A minibinder against a DUF4174 domain-containing protein

The starting design is a 72-residue minibinder that lays a loop and two helices against a DUF4174 domain-containing protein from Nonlabens ponticola.

Target sequence: MKSILQTSLFFIFLITSSMTNAQSIEKHEWKERVLLIMEKESESSNTEKQIDLLLDNANGLKERQLVTYVISEKQAQKLDRANGKLVKTTNSDHLFYRYNKGNADFKVILIGLDGTVKNKYLEPVSTKKLFTIIDGMPMRKAEIKKGN

Starting design: QLFLKYPFEDAGDAKFKEELKKYLKKLKEAGDYSEYKERIESFLKPVLIWAEVTDKELAEEIKKALEIVEKQ

Backbone model:
């Protein structure tokens, strides 16, 4: 009986930690667009290729307010589009399981300004493809008309 | 108690306007939403930019709503 109670307390601590991480991208809703790069293995070659594609058009990312995260079971890292460095953020275990339910080795997810998924990719994706989707959205069209 | 659900951006202009008008009505009826002030402002500010190029009457409604929210 005592061991069952301690096991339950341990799960409660794990749940609490996961709930803290659940808020990590909701803060972007109606402020920034989000790109999630899901990787199963750290230092994935697909992740490196995806980052290189993004940084080739860093100004286009900035113009569209597109923030990028690399997410694995161990951690979430935010891409600094100015210097190309990954900066560790909050614990990623909730985000990884939430957005990688098929347990793919590599996945890219585009999240619109309204916080909903707009597309998914199982291979590195060009900024041309990503920007075509973003630039077709009503809020982006209005930003463009206002000279943004 | 009060649940403010935002419209989806890619529902199409007519549908987005319809849902936005419902949202603005609920916002006006809510009374006290200071707890959600930042989220409401984050939504209405970009939507105002869109309304200014799309529907000037709706843009004026959004400006009035923002003035009320900012006083919270």
């Amino acid at each position: 009986m005592k061991s069952i109670l301690q096991t339950s307390l341990f799960f409660i601590f794990l749940i609490t930690s996961s709930m803290t991480n659940a808020q990590s991208i909701e803060k972007h809703e109606w402020k920034e667009r989000v790109l999630l790069i899901m990787e199963k293995e750290s230092e994935s070659s697909n992740t490196e290729k995806q980052i290189d594609l993004l940084l080739d058009n860093a100004n286009g990312l900035k113009e569209r307010q597109l923030v990028t995260y690399v997410i694995s079971e161990k951690q979430a890292q935010k891409l600094d589009r100015a210097n190309g460095k990954l900066v560790k953020t909050t614990n990623s275990d909730h985000l990884f399981y939430r957005y990688n339910k098929g347990n793919a080795d590599f996945k890219v997810i585009l999240i619109g300004l309204d916080g909903t998924v707009k597309n998914k990719y199982l291979e590195p994706v060009s900024t041309k493809k990503l920007f075509t989707i973003i630039d077709g959205m009503p809020m982006r069209k209005a930003e463009i008309k206002k000279g943004n | 108690q009060l649940f403010l659900k935002y419209p989806f951006e890619d529902a199409g202009d007519a549908k987005f306007k319809e849902e936005l008008k419902k949202y603005l009505k609920k916002l006006k009826e809510a009374g006290d939403y200071s707890e959600y002030k930042e989220r409401i402002e984050s939504f209405l500010k970009p939507v105002l930019i869109w309304a200014e190029v799309t529907d000037k009457e709706l843009a004026e409604e959004i400006k009035k709503a923002l003035e009320i929210v900012e006083k919270q």

The binder's Y6, F16, F43 and P46 gather around W30, in a target loop. Binder loop residues 8 to 10 run past the target's D114, T116 and K118, while I49, W50, E52 and V53 of binder helix 2 lie along the target's helical stretch from P138 to K146. All structures and outcomes here come from computation, so they are plausible predictions that no experiment has checked.

Carrying V53Q, the binder is predicted to interact far more weakly than the starting design. The valine rests against the target's A142, K145 and K146, whereas the glutamine candidate finds no reliable placement. A polar amide probably suits neither the alanine methyl nor the hydrocarbon stems of the lysines.

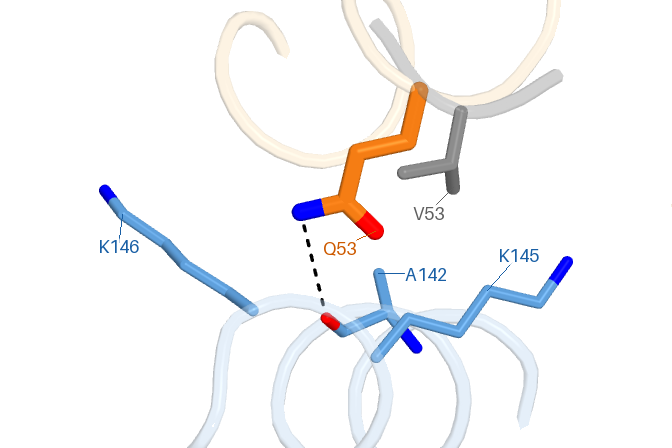
V53Q beside target A142, K145 and K146, with the old side chain gray, the new one orange and target residues blue. Dashes in these pictures mark polar contacts in a single prediction; the description keeps to bonds found in a majority of the models.

Once V47E is introduced in helix 2, the modelled binding becomes far weaker. V47 only grazes the target's W30 and M139, yet with glutamate the binder has no convincing docked position. The likely cost is a charge held beside nonpolar groups with no partner.

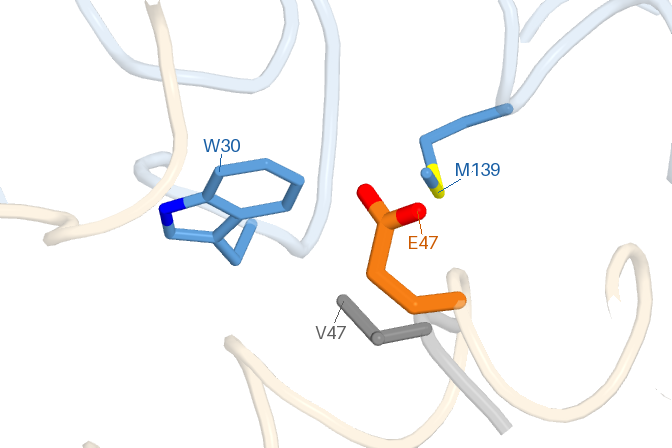
V47E laid onto the earlier design's pose, near target W30 and M139.

The V53I candidate is a predicted regression. Isoleucine meets the same three target residues as valine, while the binder's distant D10 loses its salt bridge to target K118 and its contact with M137. The local contacts do not explain the drop, and the start remains the working design.

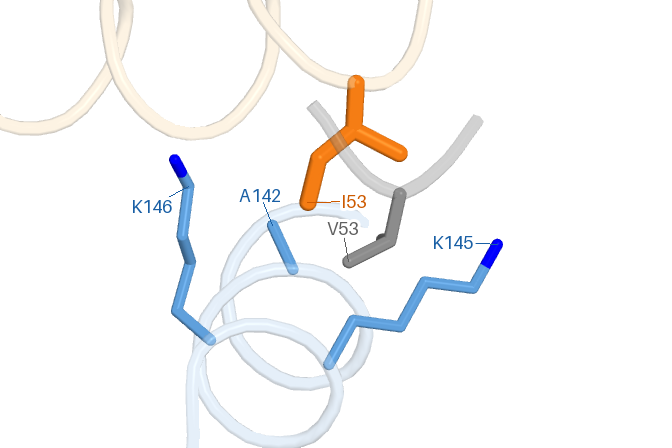
V53I with target A142, K145 and K146.

Predicted affinity following F8R turns out higher, and the swap is kept. In the binder loop, arginine leans on target T116 as phenylalanine did, though it brings its charge near target K118. Elsewhere, binder V47 settles against target M139, and binder R39 loses its salt bridge to target E29. Arginine may better suit this polar patch, which includes the target's acidic D114.

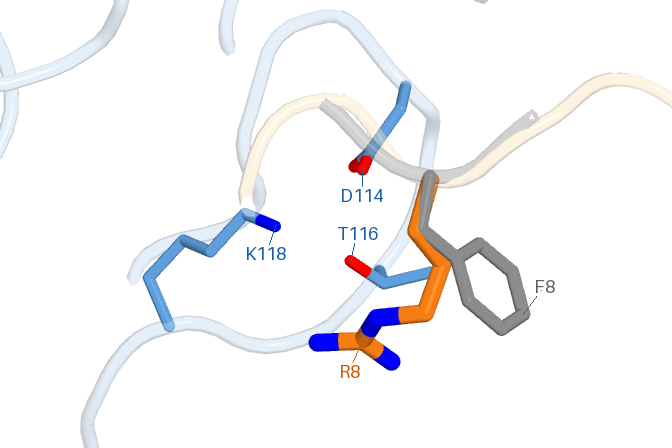
F8R with target D114, T116 and K118.

For V47I, the computed binding is far weaker than that of the new working design. Valine touches target M139, and isoleucine reaches W30 as well. The added contact is evidently no benefit; perhaps one more methyl crowds a space that valine already fills.

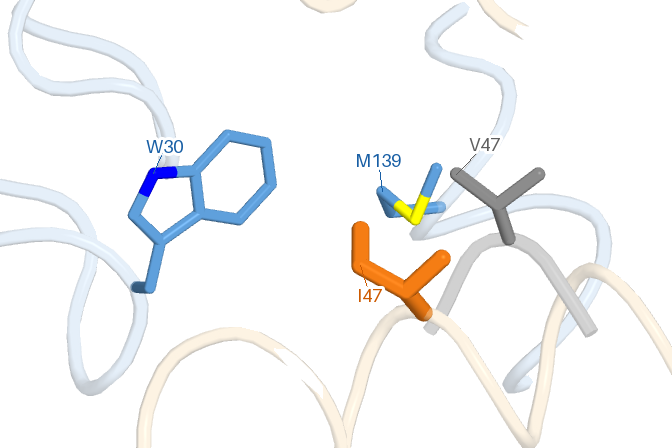
V47I with target W30 and M139.

With F16V in helix 1, the binder is expected to hold the target more weakly. Phenylalanine spans the target's W30 and M139, but valine reaches only M139. Binder E9 also rearranges, trading its hydrogen bond to the target's M139 backbone for one to L113 and a salt bridge to R33. The ring seems useful for tying two target patches together.

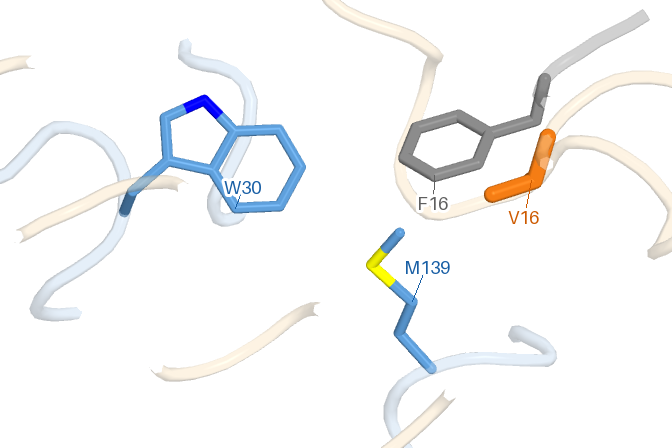
F16V with target W30 and M139.

Once F43L is made in helix 2, the design becomes a weaker binder in the model. Leucine still meets target W30, but along the same helix S42 leaves target K31 and I49 leaves target A142. An aromatic ring probably fits the tryptophan better and helps seat the helix.

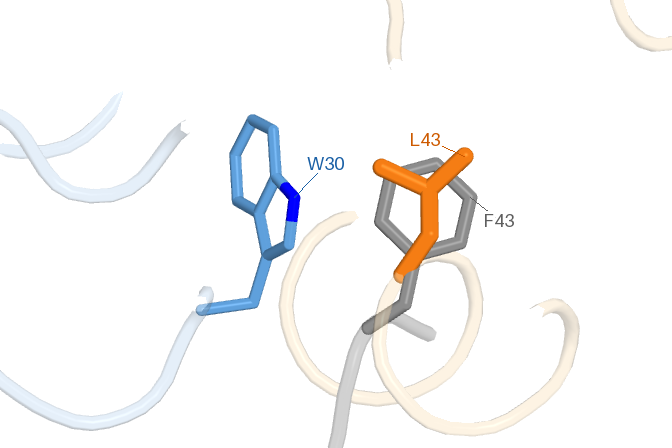
F43L with target W30.

P46D comes out as a large predicted step back. The helix 2 proline lies against target W30, whereas aspartate pairs with target K146 and the whole binder shifts. The new salt bridge apparently cannot make up for replacing a nonpolar neighbour of the tryptophan with a charge.

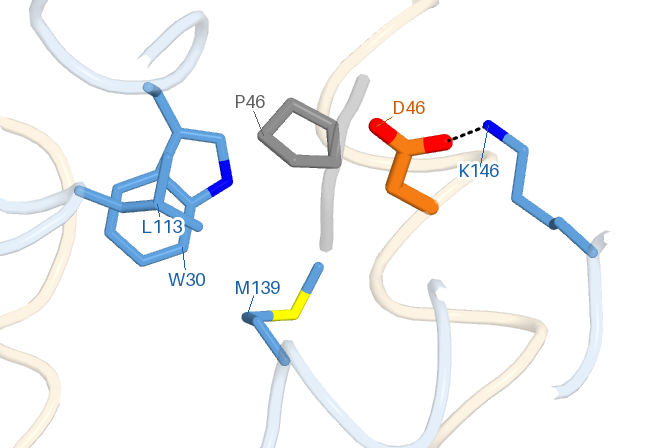
P46D with target W30, L113, M139 and K146.

After T54N, the computed affinity is higher, so this swap joins F8R in the working design. The helix 2 threonine has no lasting target contact, and asparagine just brushes target A142. The gain may be indirect: binder R8 now forms a salt bridge with target D114, and binder D10 and D13 settle against target K118 and P138 respectively. Some packing is lost too, including binder F16 against target M139.

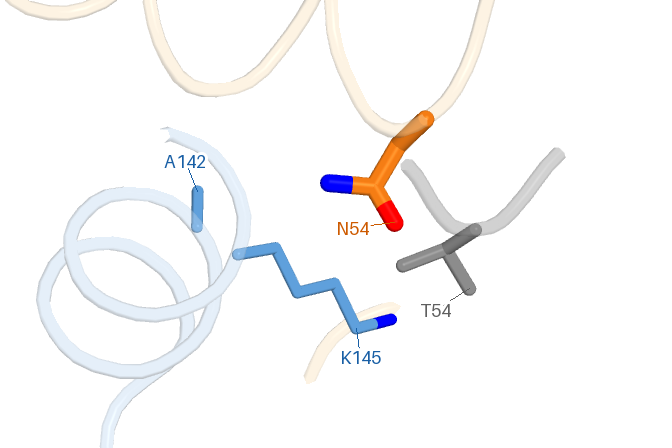
T54N with target A142 and K145.

The calculation for D13Y gives far weaker binding. From helix 1, aspartate touches target P138 and forms a salt bridge with K141; with tyrosine, no trustworthy arrangement of the complex emerges. Both the lost charge and the added bulk could be responsible.

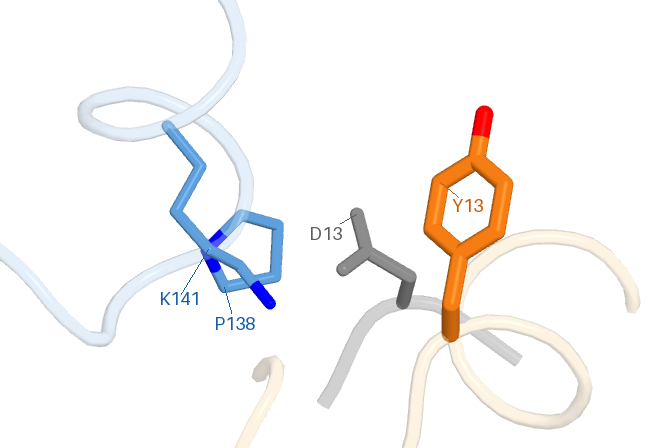
D13Y laid onto the earlier design's pose, near target P138 and K141.

Carrying P7H in its loop, the binder makes a weaker predicted interaction than the working design. Either side chain only skims the target's W30 and D114, but the flanking residues suffer: Y6 comes off target W30, and R8 loses its salt bridge to target D114. Proline's restricted backbone may hold these neighbours in place.

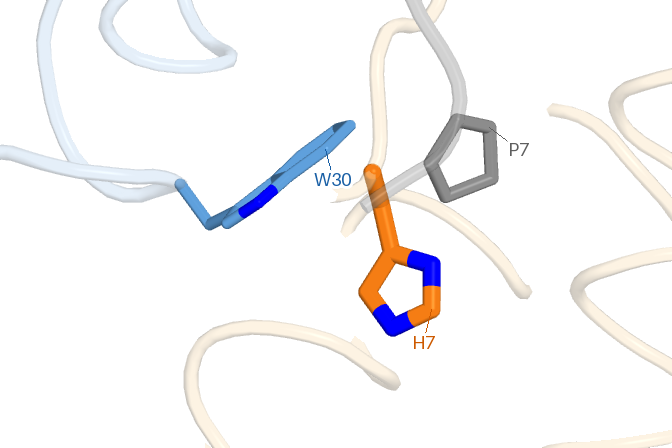
P7H with target W30.

With R8L in place, the binder is predicted to be neither tighter nor weaker, and arginine stays. Arginine makes a salt bridge to target D114 and a hydrogen bond to T116, while leucine hardly reaches either. Those polar bonds may be offset by the cost of shedding water and by repulsion from target K118.

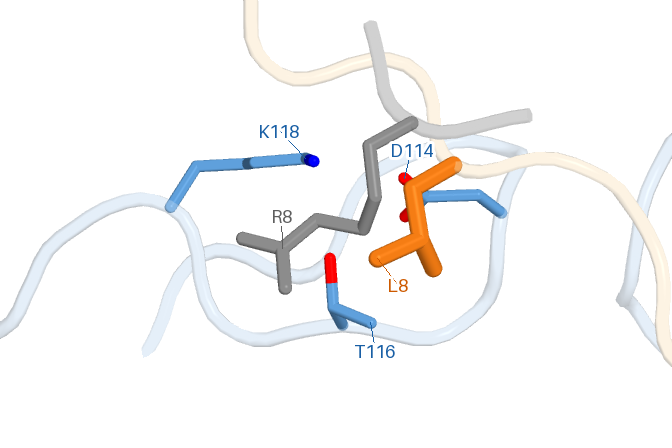
R8L with target D114, T116 and K118.

V53I, now tried alongside F8R and T54N, registers essentially no predicted change and is not kept. Isoleucine again covers the target's A142, K145 and K146. Binder Y6 gains a hydrogen bond to target E29, while binder E52 loses its salt bridge to K146. Since this swap hurt earlier, its cost seems to depend on the rest of the binder.

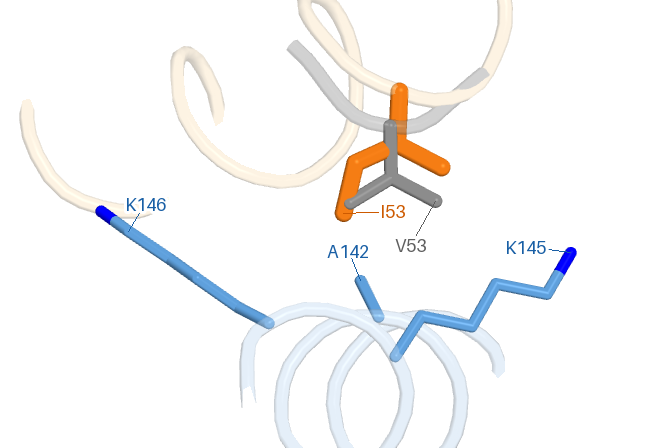
V53I in the F8R and T54N background, with target A142, K145 and K146.

Modelled affinity following D13V is lower. Valine gives up the aspartate's contacts with target P138 and K141, and binder R8 loses its polar bonds to target D114 and T116. With a small nonpolar residue also falling short, bulk alone is unlikely to explain the tyrosine result.

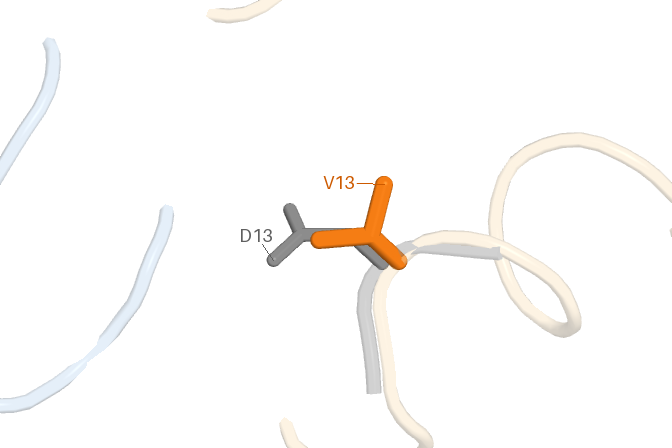
D13V, with the old binder laid onto the new pose.

For P46A, the computed binding is tighter, and the swap enters the working design. Alanine keeps the proline's contact with target W30. The binder's Y6 and R39 gain a hydrogen bond and a salt bridge, respectively, to target E29, and its F16 returns to target M139. Alanine restores a backbone NH to the helix while staying small and, unlike aspartate, nonpolar, which may let the helix sit better.

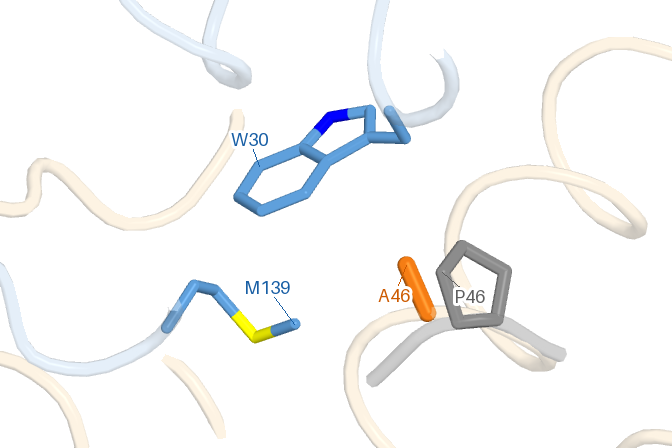
P46A with target W30 and M139.

Bearing D13N, the binder is expected to interact more weakly than this working design. Asparagine has nearly the shape of aspartate, but it makes no salt bridge to target K141 and only grazes P138. Binder Y6 also loses its bond to target E29. This is the cleanest sign that the charge itself matters.

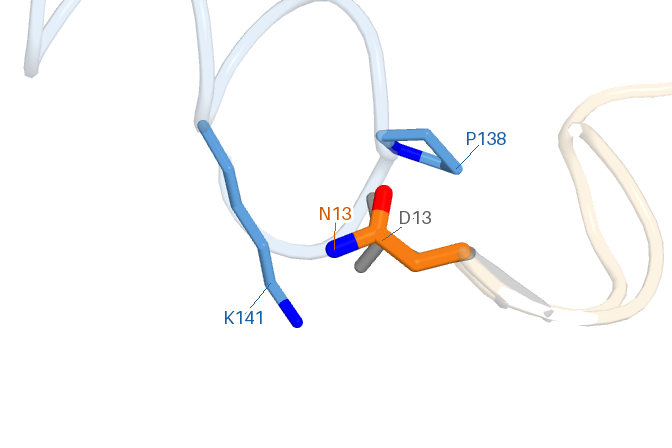
D13N with target P138 and K141.

Once E52Y is introduced in helix 2, predicted binding is about the same, and glutamate stays. Tyrosine drops the salt bridge to target K146 without finding a stable contact of its own, and binder I49 also leaves that lysine. This ion pair appears to contribute little.

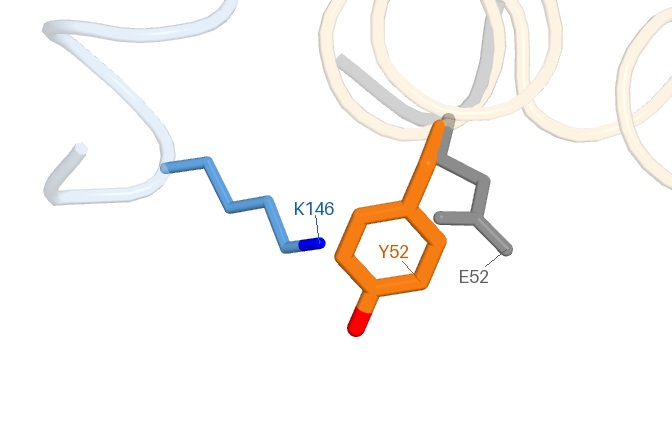
E52Y with target K146.

The best design carries F8R, T54N and P46A, and is predicted to bind far better than the start, with a confidently modelled interface.

Final design: QLFLKYPREDAGDAKFKEELKKYLKKLKEAGDYSEYKERIESFLKAVLIWAEVNDKELAEEIKKALEIVEKQ

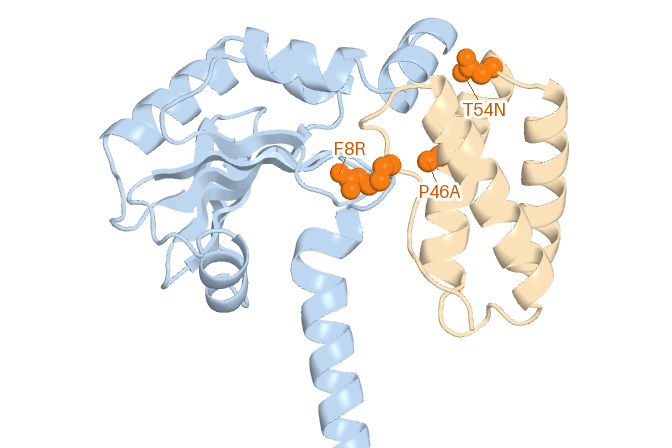
The final complex, with the target pale blue, the binder pale orange and the side chains from F8R, P46A and T54N as orange spheres.

The predictions favor a binder that surrounds target W30 with closely fitted, largely nonpolar side chains: Y6, aromatic rings at 16 and 43, and alanine at 46, with valine nearby at 47. Smaller aliphatic residues at 16 or 43, acids at 46 or 47, and even isoleucine at 47 are disfavored. Along the target helix, the binder's I49, W50 and V53 supply the packing. At 53, isoleucine at best equals valine and glutamine fares far worse, while at 54 asparagine is preferred to threonine.

Among the polar contacts, the predictions most clearly favor aspartate at binder position 13, facing target K141. The binder loop does better with proline than histidine at 7, and the final model keeps its E9 bonded to the target's M139 backbone and its D10 paired with target K118. Arginine is favored over phenylalanine at binder position 8, but leucine does about as well as arginine, and position 52 likewise gives up its salt bridge at little predicted cost.